The target is a WXG100 family type VII secretion target from Streptomyces.

Target sequence: MERGASLKELRDLAKLFGRSAGDLQTLITNLNSATSGSTGYWKGPKADQFRKDWEDARGTFSKWVDTLHDAQKSASTNADNIERAT

Starting binder sequence: MDAIRKLKKMLRDLIEILKKKNVEGADELEEEINKTNDPMEMLILMIEMMMKFFEKYADPGPGANKVIEAMLEEVKEAYKRYKERYEEEKS

A model of the two together, with the target as the first chain:
């Protein structure tokens, strides 16, 4: 691969990770709002179990957002370092 | 890239949650995780795991829980968007 193609690839990855982090955060926010808002009209053991299970899973999904942001920063930093060195 | 390794670890952590909750399809999804190093494929797999998670709570009969169905529709829309992006980047 040409060095210029590597720089473009890193910039493209950073854009993917940034967009994906934003999209995932929005999705989690919407799902969490729907779950929280449902407590007023969706009750019972099944509802309680779903809310507990969602809370367990939400933590992992939120770590994905953090990981995507870290990946975005890493790709951007690598691209910046390559650009500065050339 | 260290980020790719972290993404795979997060996918595997989610697989363990799905297995613990007896969500169907977790073993098949785990096989797909082992096959991929493509970040877009990993993002699609993550969204698919979310779909499988919500499908466990969906009641498909006449008394289906509309809250769960609405949430599942949101996740299915995200899946469709990412699949479309993936196909565009392949061409």
């Amino acid at each position: 691969m040409e060095r210029g193609a590597s720089l473009k690839e890193l910039r493209d990855l950073a854009k993917l990770f940034g967009r994906s982090a934003g999209d995932l955060q929005t999705l989690i926010t919407n799902l969490n709002s729907a779950t929280s808002g449902s407590t007023g009209y969706w009750k019972g053991p099944k509802a309680d179990q779903f809310r507990k299970d969602w809370e367990d899973a939400r933590g992992t999904f939120s770590k994905w957002v953090d990981t995507l942001h870290d990946a975005q920063k890493s790709a951007s930093t690598n691209a910046d370092n390559i650009e500065r060195a050339t | 890239m260290d980020a790719i390794r972290k993404l795979k670890k997060m996918l595997r952590d989610l697989i363990e949650i799905l297995k613990k909750k007896n969500v169907e399809g977790a073993d098949e999804l785990e096989e797909e995780i082992n096959k991929t190093n493509d970040p877009m494929e990993m993002l699609i797999l993550m969204i698919e795991m979310m779909m499988k998670f919500f499908e466990k709570y969906a009641d498909p009969g006449p008394g289906a829980n509309k809250v769960i169905e609405a949430m599942l529709e949101e996740v299915k829309e995200a899946y469709k968007r990412y699949k479309e992006r993936y196909e565009e980047e392949k061409s």

Every structure and outcome described here comes from a model's prediction, not from an experiment.

The first step changes binder Met71 to Arg, and the resulting binder should bind the target far less avidly than the starting design. Met71, in helix 4, lies against target Leu31, Ala34, Thr35 and Phe50, whereas arginine keeps only Leu31 and Ala34. This largely nonpolar patch probably offers little to compensate for burying a charge. The starting sequence remains the working design.

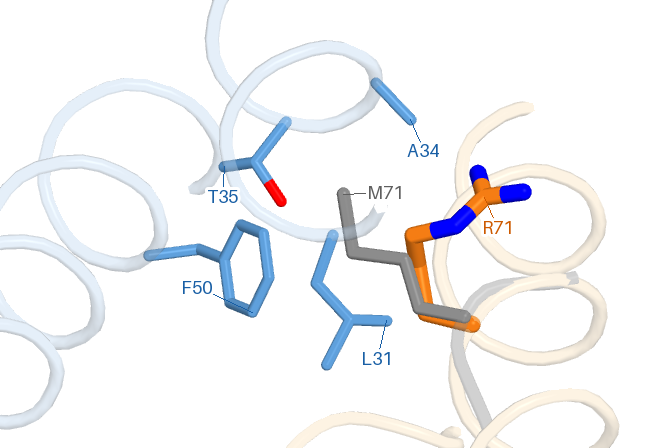
Binder Met71 to Arg, with the old side chain in gray, the new one in orange, and target Leu31, Ala34, Thr35 and Phe50 in blue. Only one of the repeated predictions is pictured each time, with dashes for its possible hydrogen bonds; the text counts only contacts that most of the models share.

Bearing the substitutions Tyr57 to Phe, Glu74 to Asp and Tyr82 to Glu, the binder is predicted to bind much less strongly. Beforehand, binder Tyr57 in helix 3 hydrogen bonds to target Asp53. In helix 4, Tyr82 hydrogen bonds to target Ser20 and Asp23, and Glu74 only grazes the target. The variant cannot be placed reliably, so its contacts are unknown. Losing both tyrosine hydroxyls and bringing an acid near target Asp23 could each hurt, but no single substitution can be blamed. None is kept.

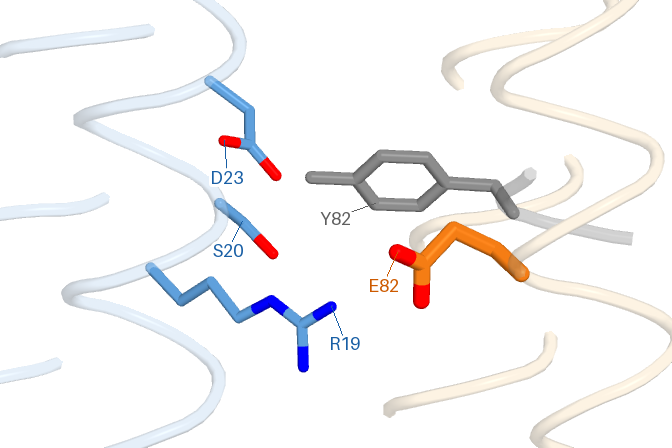
Binder Tyr82 to Glu, with target Arg19, Ser20 and Asp23.

In terms of predicted binding, Met10 to Pro makes the binder superior to the working design. Met10, in helix 1, touches target Lys63 and Trp64. Proline retains only Trp64, while binder Met46 gains a contact with target Phe61. Proline usually disturbs a helix, so a small shift in how the helices sit may be involved, though the contacts do not clearly explain the gain. Pro10 is carried forward.

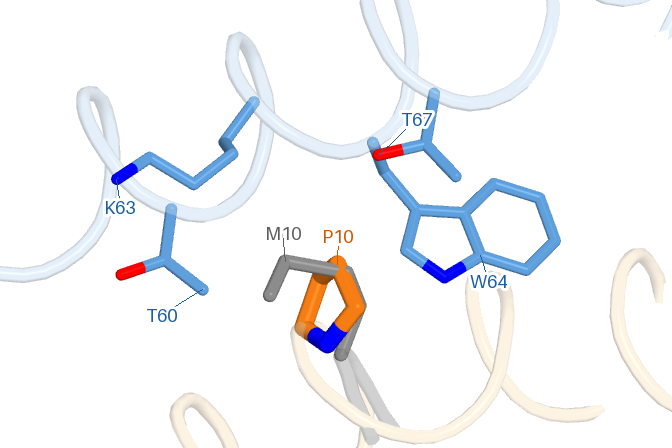
Binder Met10 to Pro, with target Thr60, Lys63, Trp64 and Thr67.

The next step changes binder Val75 to Thr, and the computed outcome for binding is a steep decline. Val75, in helix 4, rests against target Leu31, which threonine hardly reaches. The side chains are similar in size, so the likely cost is putting a hydroxyl in place of a methyl group beside a leucine. A new hydrogen bond from binder Glu74 to target Asn30 does not make up for it, and Val75 stays.

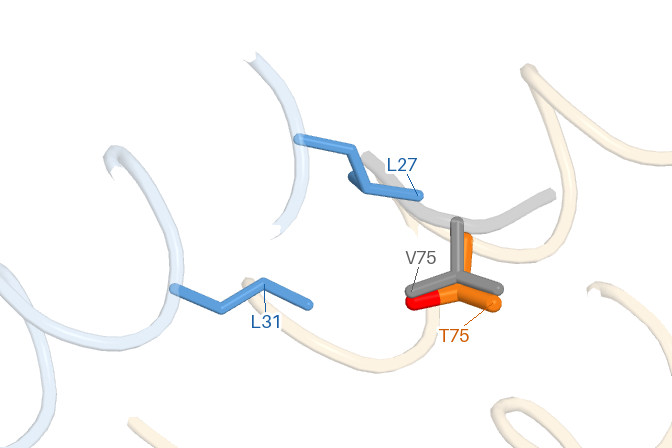
Binder Val75 to Thr, near target Leu27 and Leu31.

The binder with Met71 to Phe should bind less avidly than the working design. The ring keeps target Leu31 and Ala34 and adds Asn30, but gives up Thr35 and Phe50, as arginine does. Being hydrophobic is apparently not enough here: flexible methionine may fit a space that a rigid ring cannot enter. Met71 is retained.

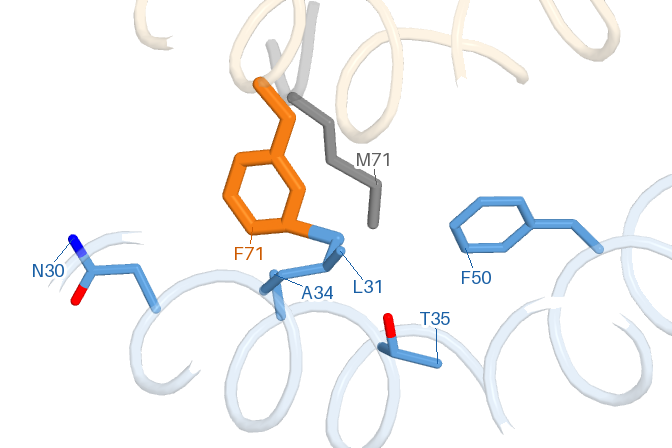
Binder Met71 to Phe, among target Asn30, Leu31, Ala34, Thr35 and Phe50.

Bearing the Phe54 to Tyr substitution, the binder is expected to bind far less strongly. Either ring at this helix 3 position contacts target Leu31, Phe50 and Trp54, and the variant even gains a salt bridge between binder Arg85 and target Asp23. The contacts alone therefore do not explain the loss. A plausible cause is that the added hydroxyl must shed its water to sit in a nonpolar pocket. Phe54 stays.

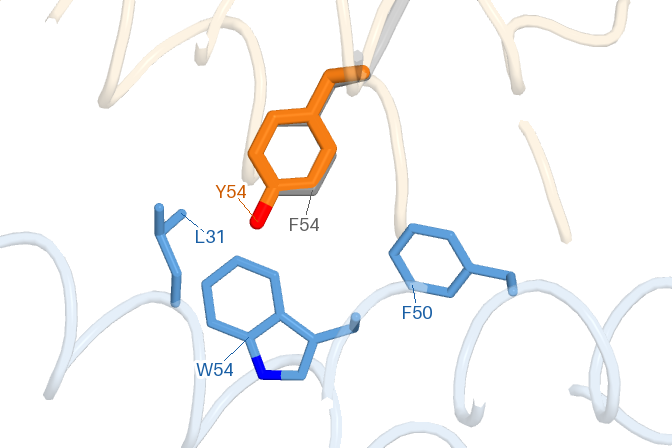
Binder Phe54 to Tyr, with target Leu31, Phe50 and Trp54.

For binding the target, Glu74 to Met is predicted to make the binder superior to the working design. Glutamate only brushes target Leu27, Asn30 and Leu31, while methionine settles against Asn30 and Leu31. Trading a charge for a flexible nonpolar chain probably extends the hydrophobic face of helix 4 around that leucine. Met74 joins the working design.

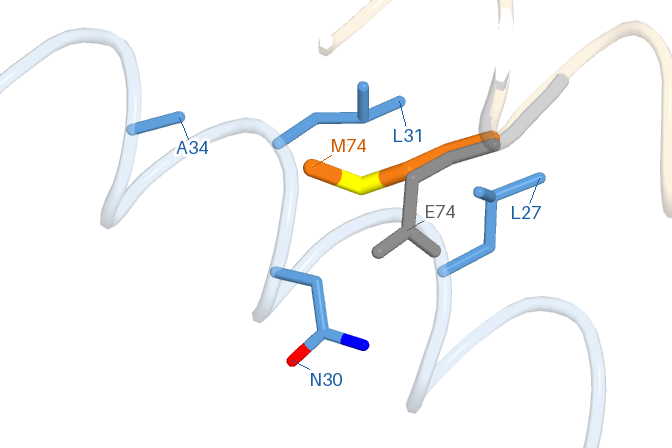
Binder Glu74 to Met, with target Leu27, Asn30, Leu31 and Ala34.

A change of Leu11 to Asp is made in the binder, and modelled binding falls sharply. Leu11, in helix 1, lies against target Trp64, and aspartate all but loses that contact. Nearby contacts also shift, with binder Leu7 leaving target Phe17 and Leu68 for Ala71. A short, charged side chain is likely a poor partner for the broad tryptophan ring. The substitution is dropped.

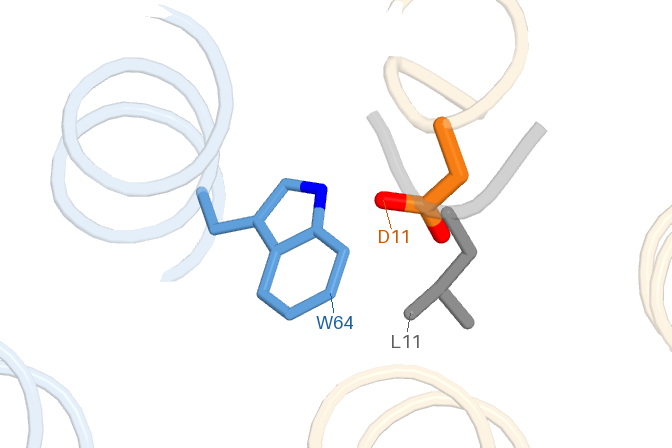
Binder Leu11 to Asp, beside target Trp64.

With Lys21 to Gly, the binder should hold the target less avidly than the working design does. Lys21, in helix 1, forms salt bridges with target Asp53 and Asp56. Glycine makes no lasting contact, and binder Ile17 also loses target Ala57. The missing charge pairing is the simplest explanation, although glycine may loosen the helix as well. Lys21 is kept.

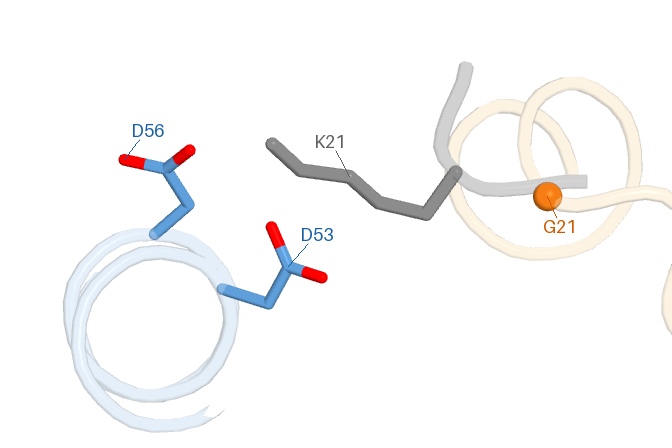
Binder Lys21 to Gly, with target Asp53 and Asp56.

Carrying Ala3 to Asn, Phe53 to Met and Tyr82 to Leu, the binder is predicted to bind less strongly. Asn3 adds a hydrogen bond to target Ser74, but Met53, in helix 3, loses target Phe50, and Leu82 cannot make the tyrosine's hydrogen bonds to target Ser20 and Asp23. Elsewhere, binder Arg85 pairs with target Asp23, while binder Glu89 approaches the like charge of target Asp12. The effects cannot be separated, and the set is discarded.

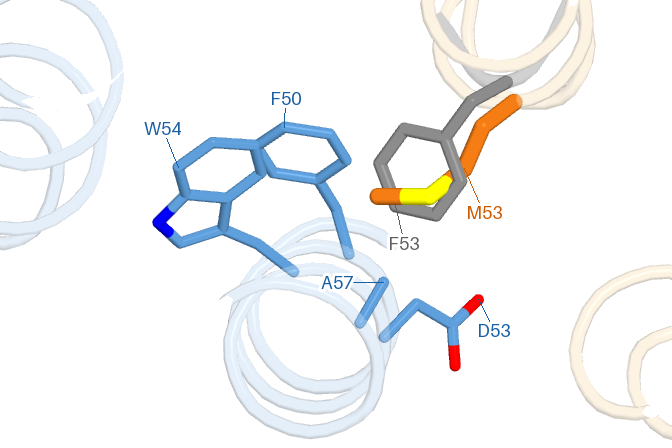
Binder Phe53 to Met, with target Phe50, Asp53, Trp54 and Ala57.

In terms of computed binding, Ala3 to Phe puts the binder ahead of the working design. Near the start of helix 1, alanine touches only target Ala71. Phenylalanine also reaches target Leu13, Phe17, Ser74 and Ala75, suggesting that it fills a mostly nonpolar space between the target's helices. Phe3 is carried forward.

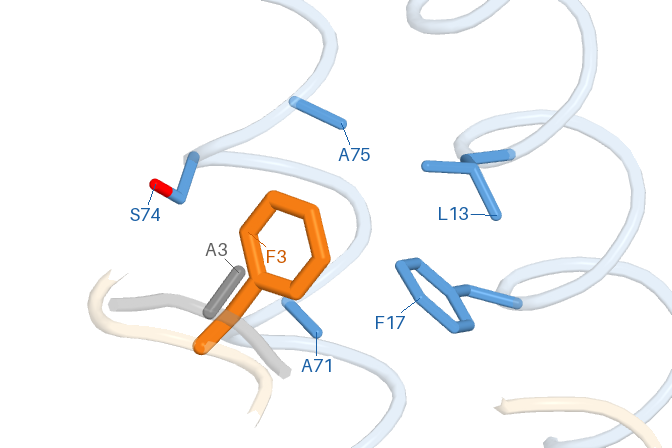
Binder Ala3 to Phe, among target Leu13, Phe17, Ala71, Ser74 and Ala75.

The same binder position changes again, Phe3 to Leu, and the predicted outcome for binding is a decline. Leucine keeps target Phe17 and Ala71 but loses Leu13, Ser74 and Ala75, and binder Leu7 loses target Thr67 and Leu68. Since both side chains are hydrophobic, the ring's advantage probably lies in its size and shape. Phe3 stays.

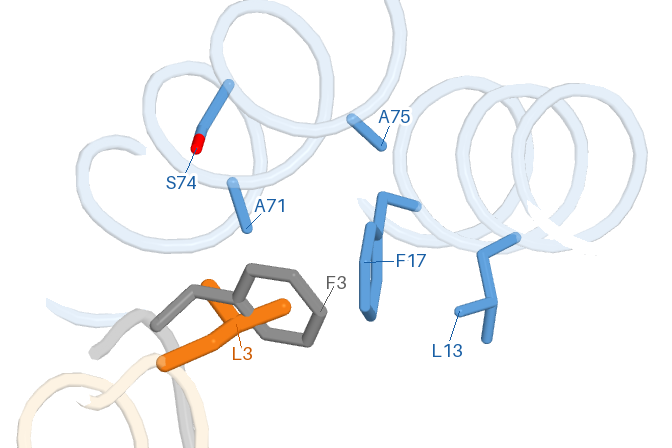
Binder Phe3 to Leu, among target Leu13, Phe17, Ala71, Ser74 and Ala75.

The binder with Met1 to Ser, Leu43 to Ile and Ala64 to Gly should bind more avidly than the working design. Ser1 gives up a contact with target Ala5, and Ile43, in helix 3, keeps target Leu16, Ser20 and Trp64 but loses Leu68. Gly64, in helix 4, just grazes target Trp42, where alanine has no stable contact.

The gains appear in the binder loop before helix 4. Asp59 makes a backbone hydrogen bond with target Lys46, and Pro60 makes one with target Trp42 while resting against it. These may outweigh the losses, which include binder Met71's contact with target Thr35 and binder Tyr82's hydrogen bond to target Ser20. Glycine could let the loop come closer, but its effect is not isolated. All three substitutions enter the working design.

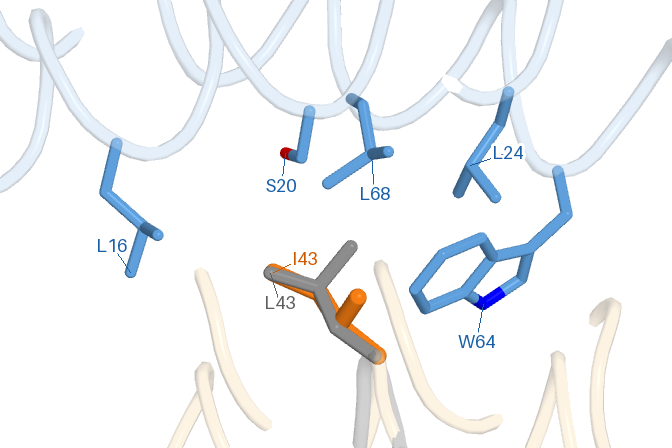
Binder Leu43 to Ile, with target Leu16, Ser20, Leu24, Trp64 and Leu68.

Bearing Ala58 to Leu, Val67 to Leu and Ala70 to Glu, the binder is expected to bind with about the same strength. In helix 4, Val67 contacts target Ala34, Ser38, Tyr41 and Trp42, and leucine adds Thr35 and Phe50. Binder Leu58, in the loop, makes no settled contact, and Glu70 only skims the target. The loop's backbone hydrogen bonds to target Lys46 and Trp42 disappear, perhaps cancelling the extra packing. The working design is unchanged.

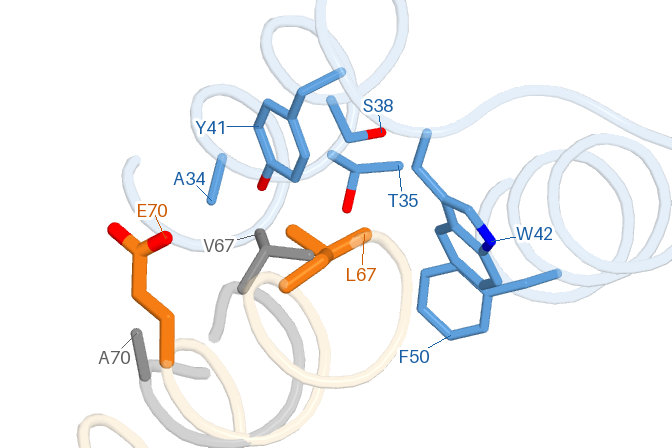
Binder Val67 to Leu and Ala70 to Glu, with target Ala34, Thr35, Ser38, Tyr41, Trp42 and Phe50.

In predicted binding, Met49 to Gln, Met71 to Gln and Tyr82 to Trp together make the binder inferior to the working design. Gln49, in helix 3, newly touches target Trp64. Gln71 exchanges contact with target Phe50 for hydrogen bonds to target Thr35 and the backbone of Leu31. Trp82 stays against target Ser20 but loses the hydrogen bond to Asp23, and binder Leu7 parts from target Trp64 and Thr67. The new bonds apparently do not repay these losses, and none of the substitutions is kept.

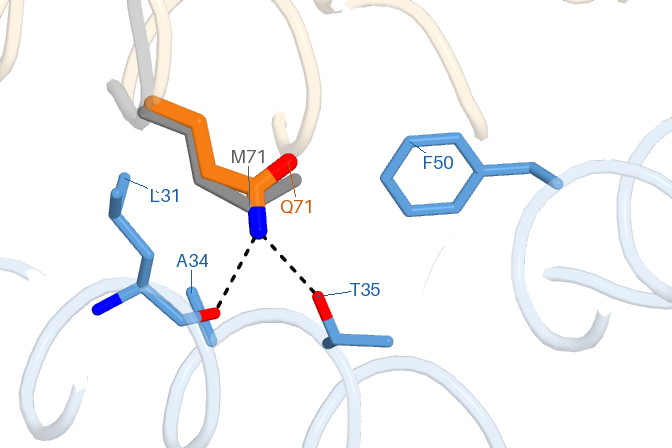
Binder Met71 to Gln, with target Leu31, Ala34, Thr35 and Phe50.

The next step changes binder Leu14 to Phe, with essentially no change in computed binding. In helix 1, leucine contacts target Thr60 and Phe61, and the ring adds Ala57 and Trp64. Binder Pro10 and Met49 gain interactions with target Trp64, but binder Leu7 loses its hold there and Ile17 loses target Ala57. The extra bulk seems to redistribute packing without improving it, so Leu14 remains.

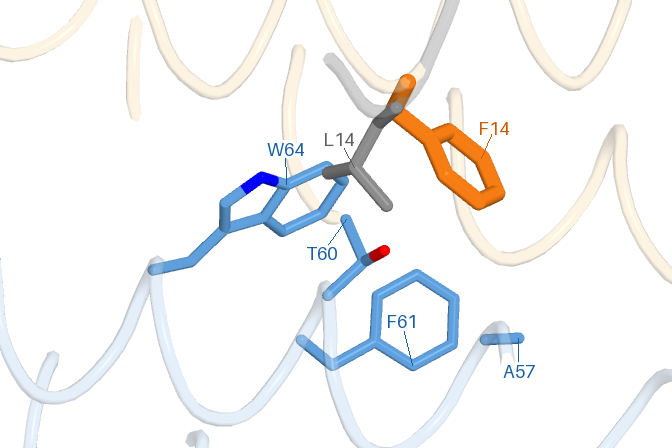
Binder Leu14 to Phe, with target Ala57, Thr60, Phe61 and Trp64.

The binder with Leu11 to Met, Leu14 to Phe and Val67 to Leu should bind about as avidly as the working design. Met11 preserves the contact with target Trp64, consistent with a need for a nonpolar side chain there. Binder Phe14 and Leu67 again reach further than the residues they replace, while binder Leu7 loses target Phe17 and Trp64. Gains and losses appear to balance, and the set is not adopted.

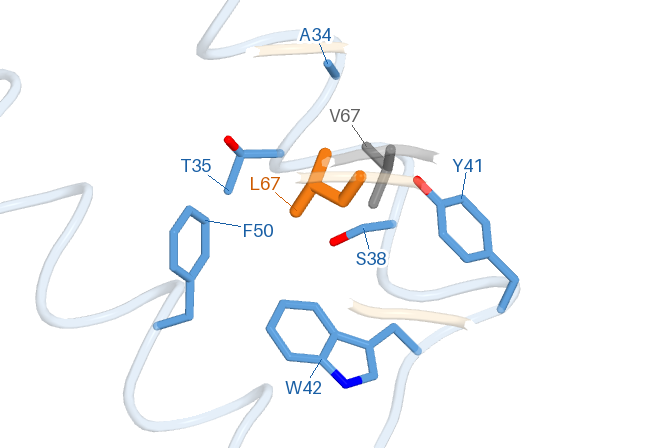
Binder Val67 to Leu, with target Ala34, Thr35, Ser38, Tyr41, Trp42 and Phe50.

With Lys6 to Met, Val67 to Leu and Met71 to Gln, the binder's modelled binding strength is roughly unchanged. In helix 1, Met6 lies against target Thr67 and Ala71, where lysine only brushes Thr67. Gln71 again hydrogen bonds to target Leu31 and Thr35 and leaves Phe50, which binder Leu67 now touches while losing target Ser38 and Tyr41. The binder loop loses its bonds to target Lys46 and Trp42. Glutamine at position 71 thus seems tolerable in this company, but the working design stands.

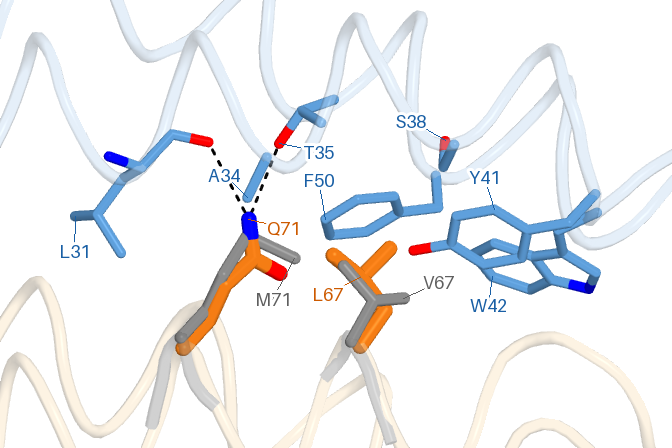
Binder Val67 to Leu and Met71 to Gln, with target Leu31, Ala34, Thr35, Trp42 and Phe50.

In terms of expected binding, Phe3 to Ala, Leu11 to Met and Val67 to Leu leave the binder on par with the working design. Ala3 keeps target Phe17 and Ala71 but loses Leu10, Leu13, Ser74 and Ala75. Met11 still touches target Trp64, as binder Leu14 and Met49 now do, and Leu67 adds target Thr35 and Phe50. Given the earlier benefit of Phe3, the other substitutions may be compensating, though the contacts do not settle this. The set is not carried forward.

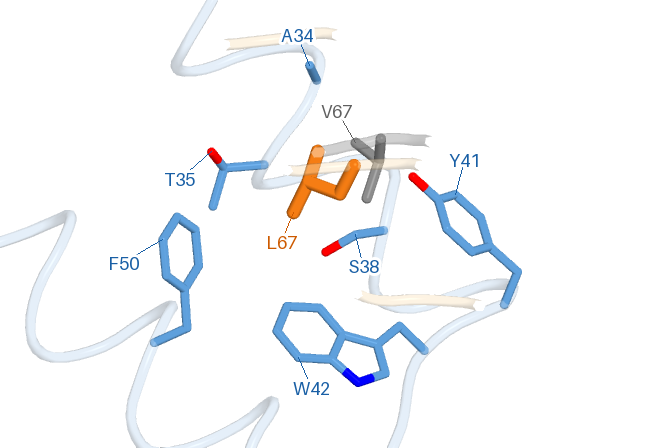
Binder Val67 to Leu, among target Ala34, Thr35, Ser38, Tyr41, Trp42 and Phe50.

The best design overall carries Met1 to Ser, Ala3 to Phe, Met10 to Pro, Leu43 to Ile, Ala64 to Gly and Glu74 to Met, and is predicted to bind far better than the starting binder.

Final binder sequence: SDFIRKLKKPLRDLIEILKKKNVEGADELEEEINKTNDPMEMIILMIEMMMKFFEKYADPGPGGNKVIEAMLEMVKEAYKRYKERYEEEKS

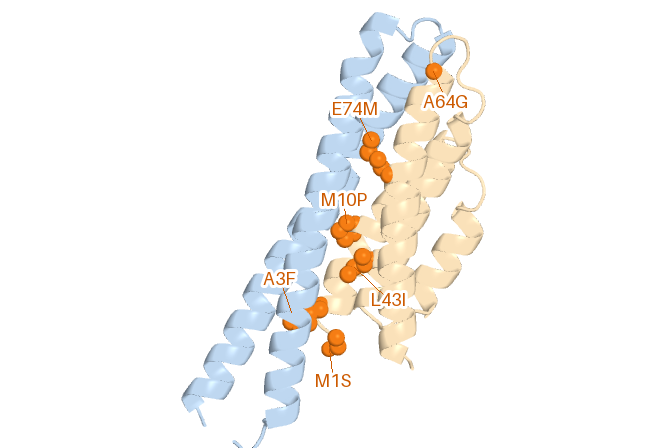
The whole final complex, with the target in pale blue, the binder in pale orange and the side chains that differ from the start as orange spheres.

Against this target, the predictions favor a long, closely fitted nonpolar face. On binder helix 1, they prefer an aromatic ring at position 3, between target Leu13, Phe17 and Ala71, with proline at 10 and a hydrophobic side chain at 11 against target Trp64. Around target Leu31 and Phe50, they favor binder Phe54, flexible methionines at 71 and 74, and valine at 75.

Among polar contacts, the predictions favor binder Lys21 opposite target Asp53 and Asp56. With less certainty, because the evidence comes from combined substitutions, they support binder Tyr57 and Tyr82 as hydrogen bond partners for target Asp53 and Asp23. The same caution applies to binder Ser1, Ile43 and Gly64, which together bring loop backbone contacts with target Trp42 and Lys46.

The changes to avoid most are charges or hydroxyls within the binder's nonpolar face, as with Asp11, Arg71, Tyr54 and Thr75. Extra bulk is predicted to help at position 3, where there seems to be room, but it hurts at 71 and brings no net gain at 14 or in the combinations tried at 67.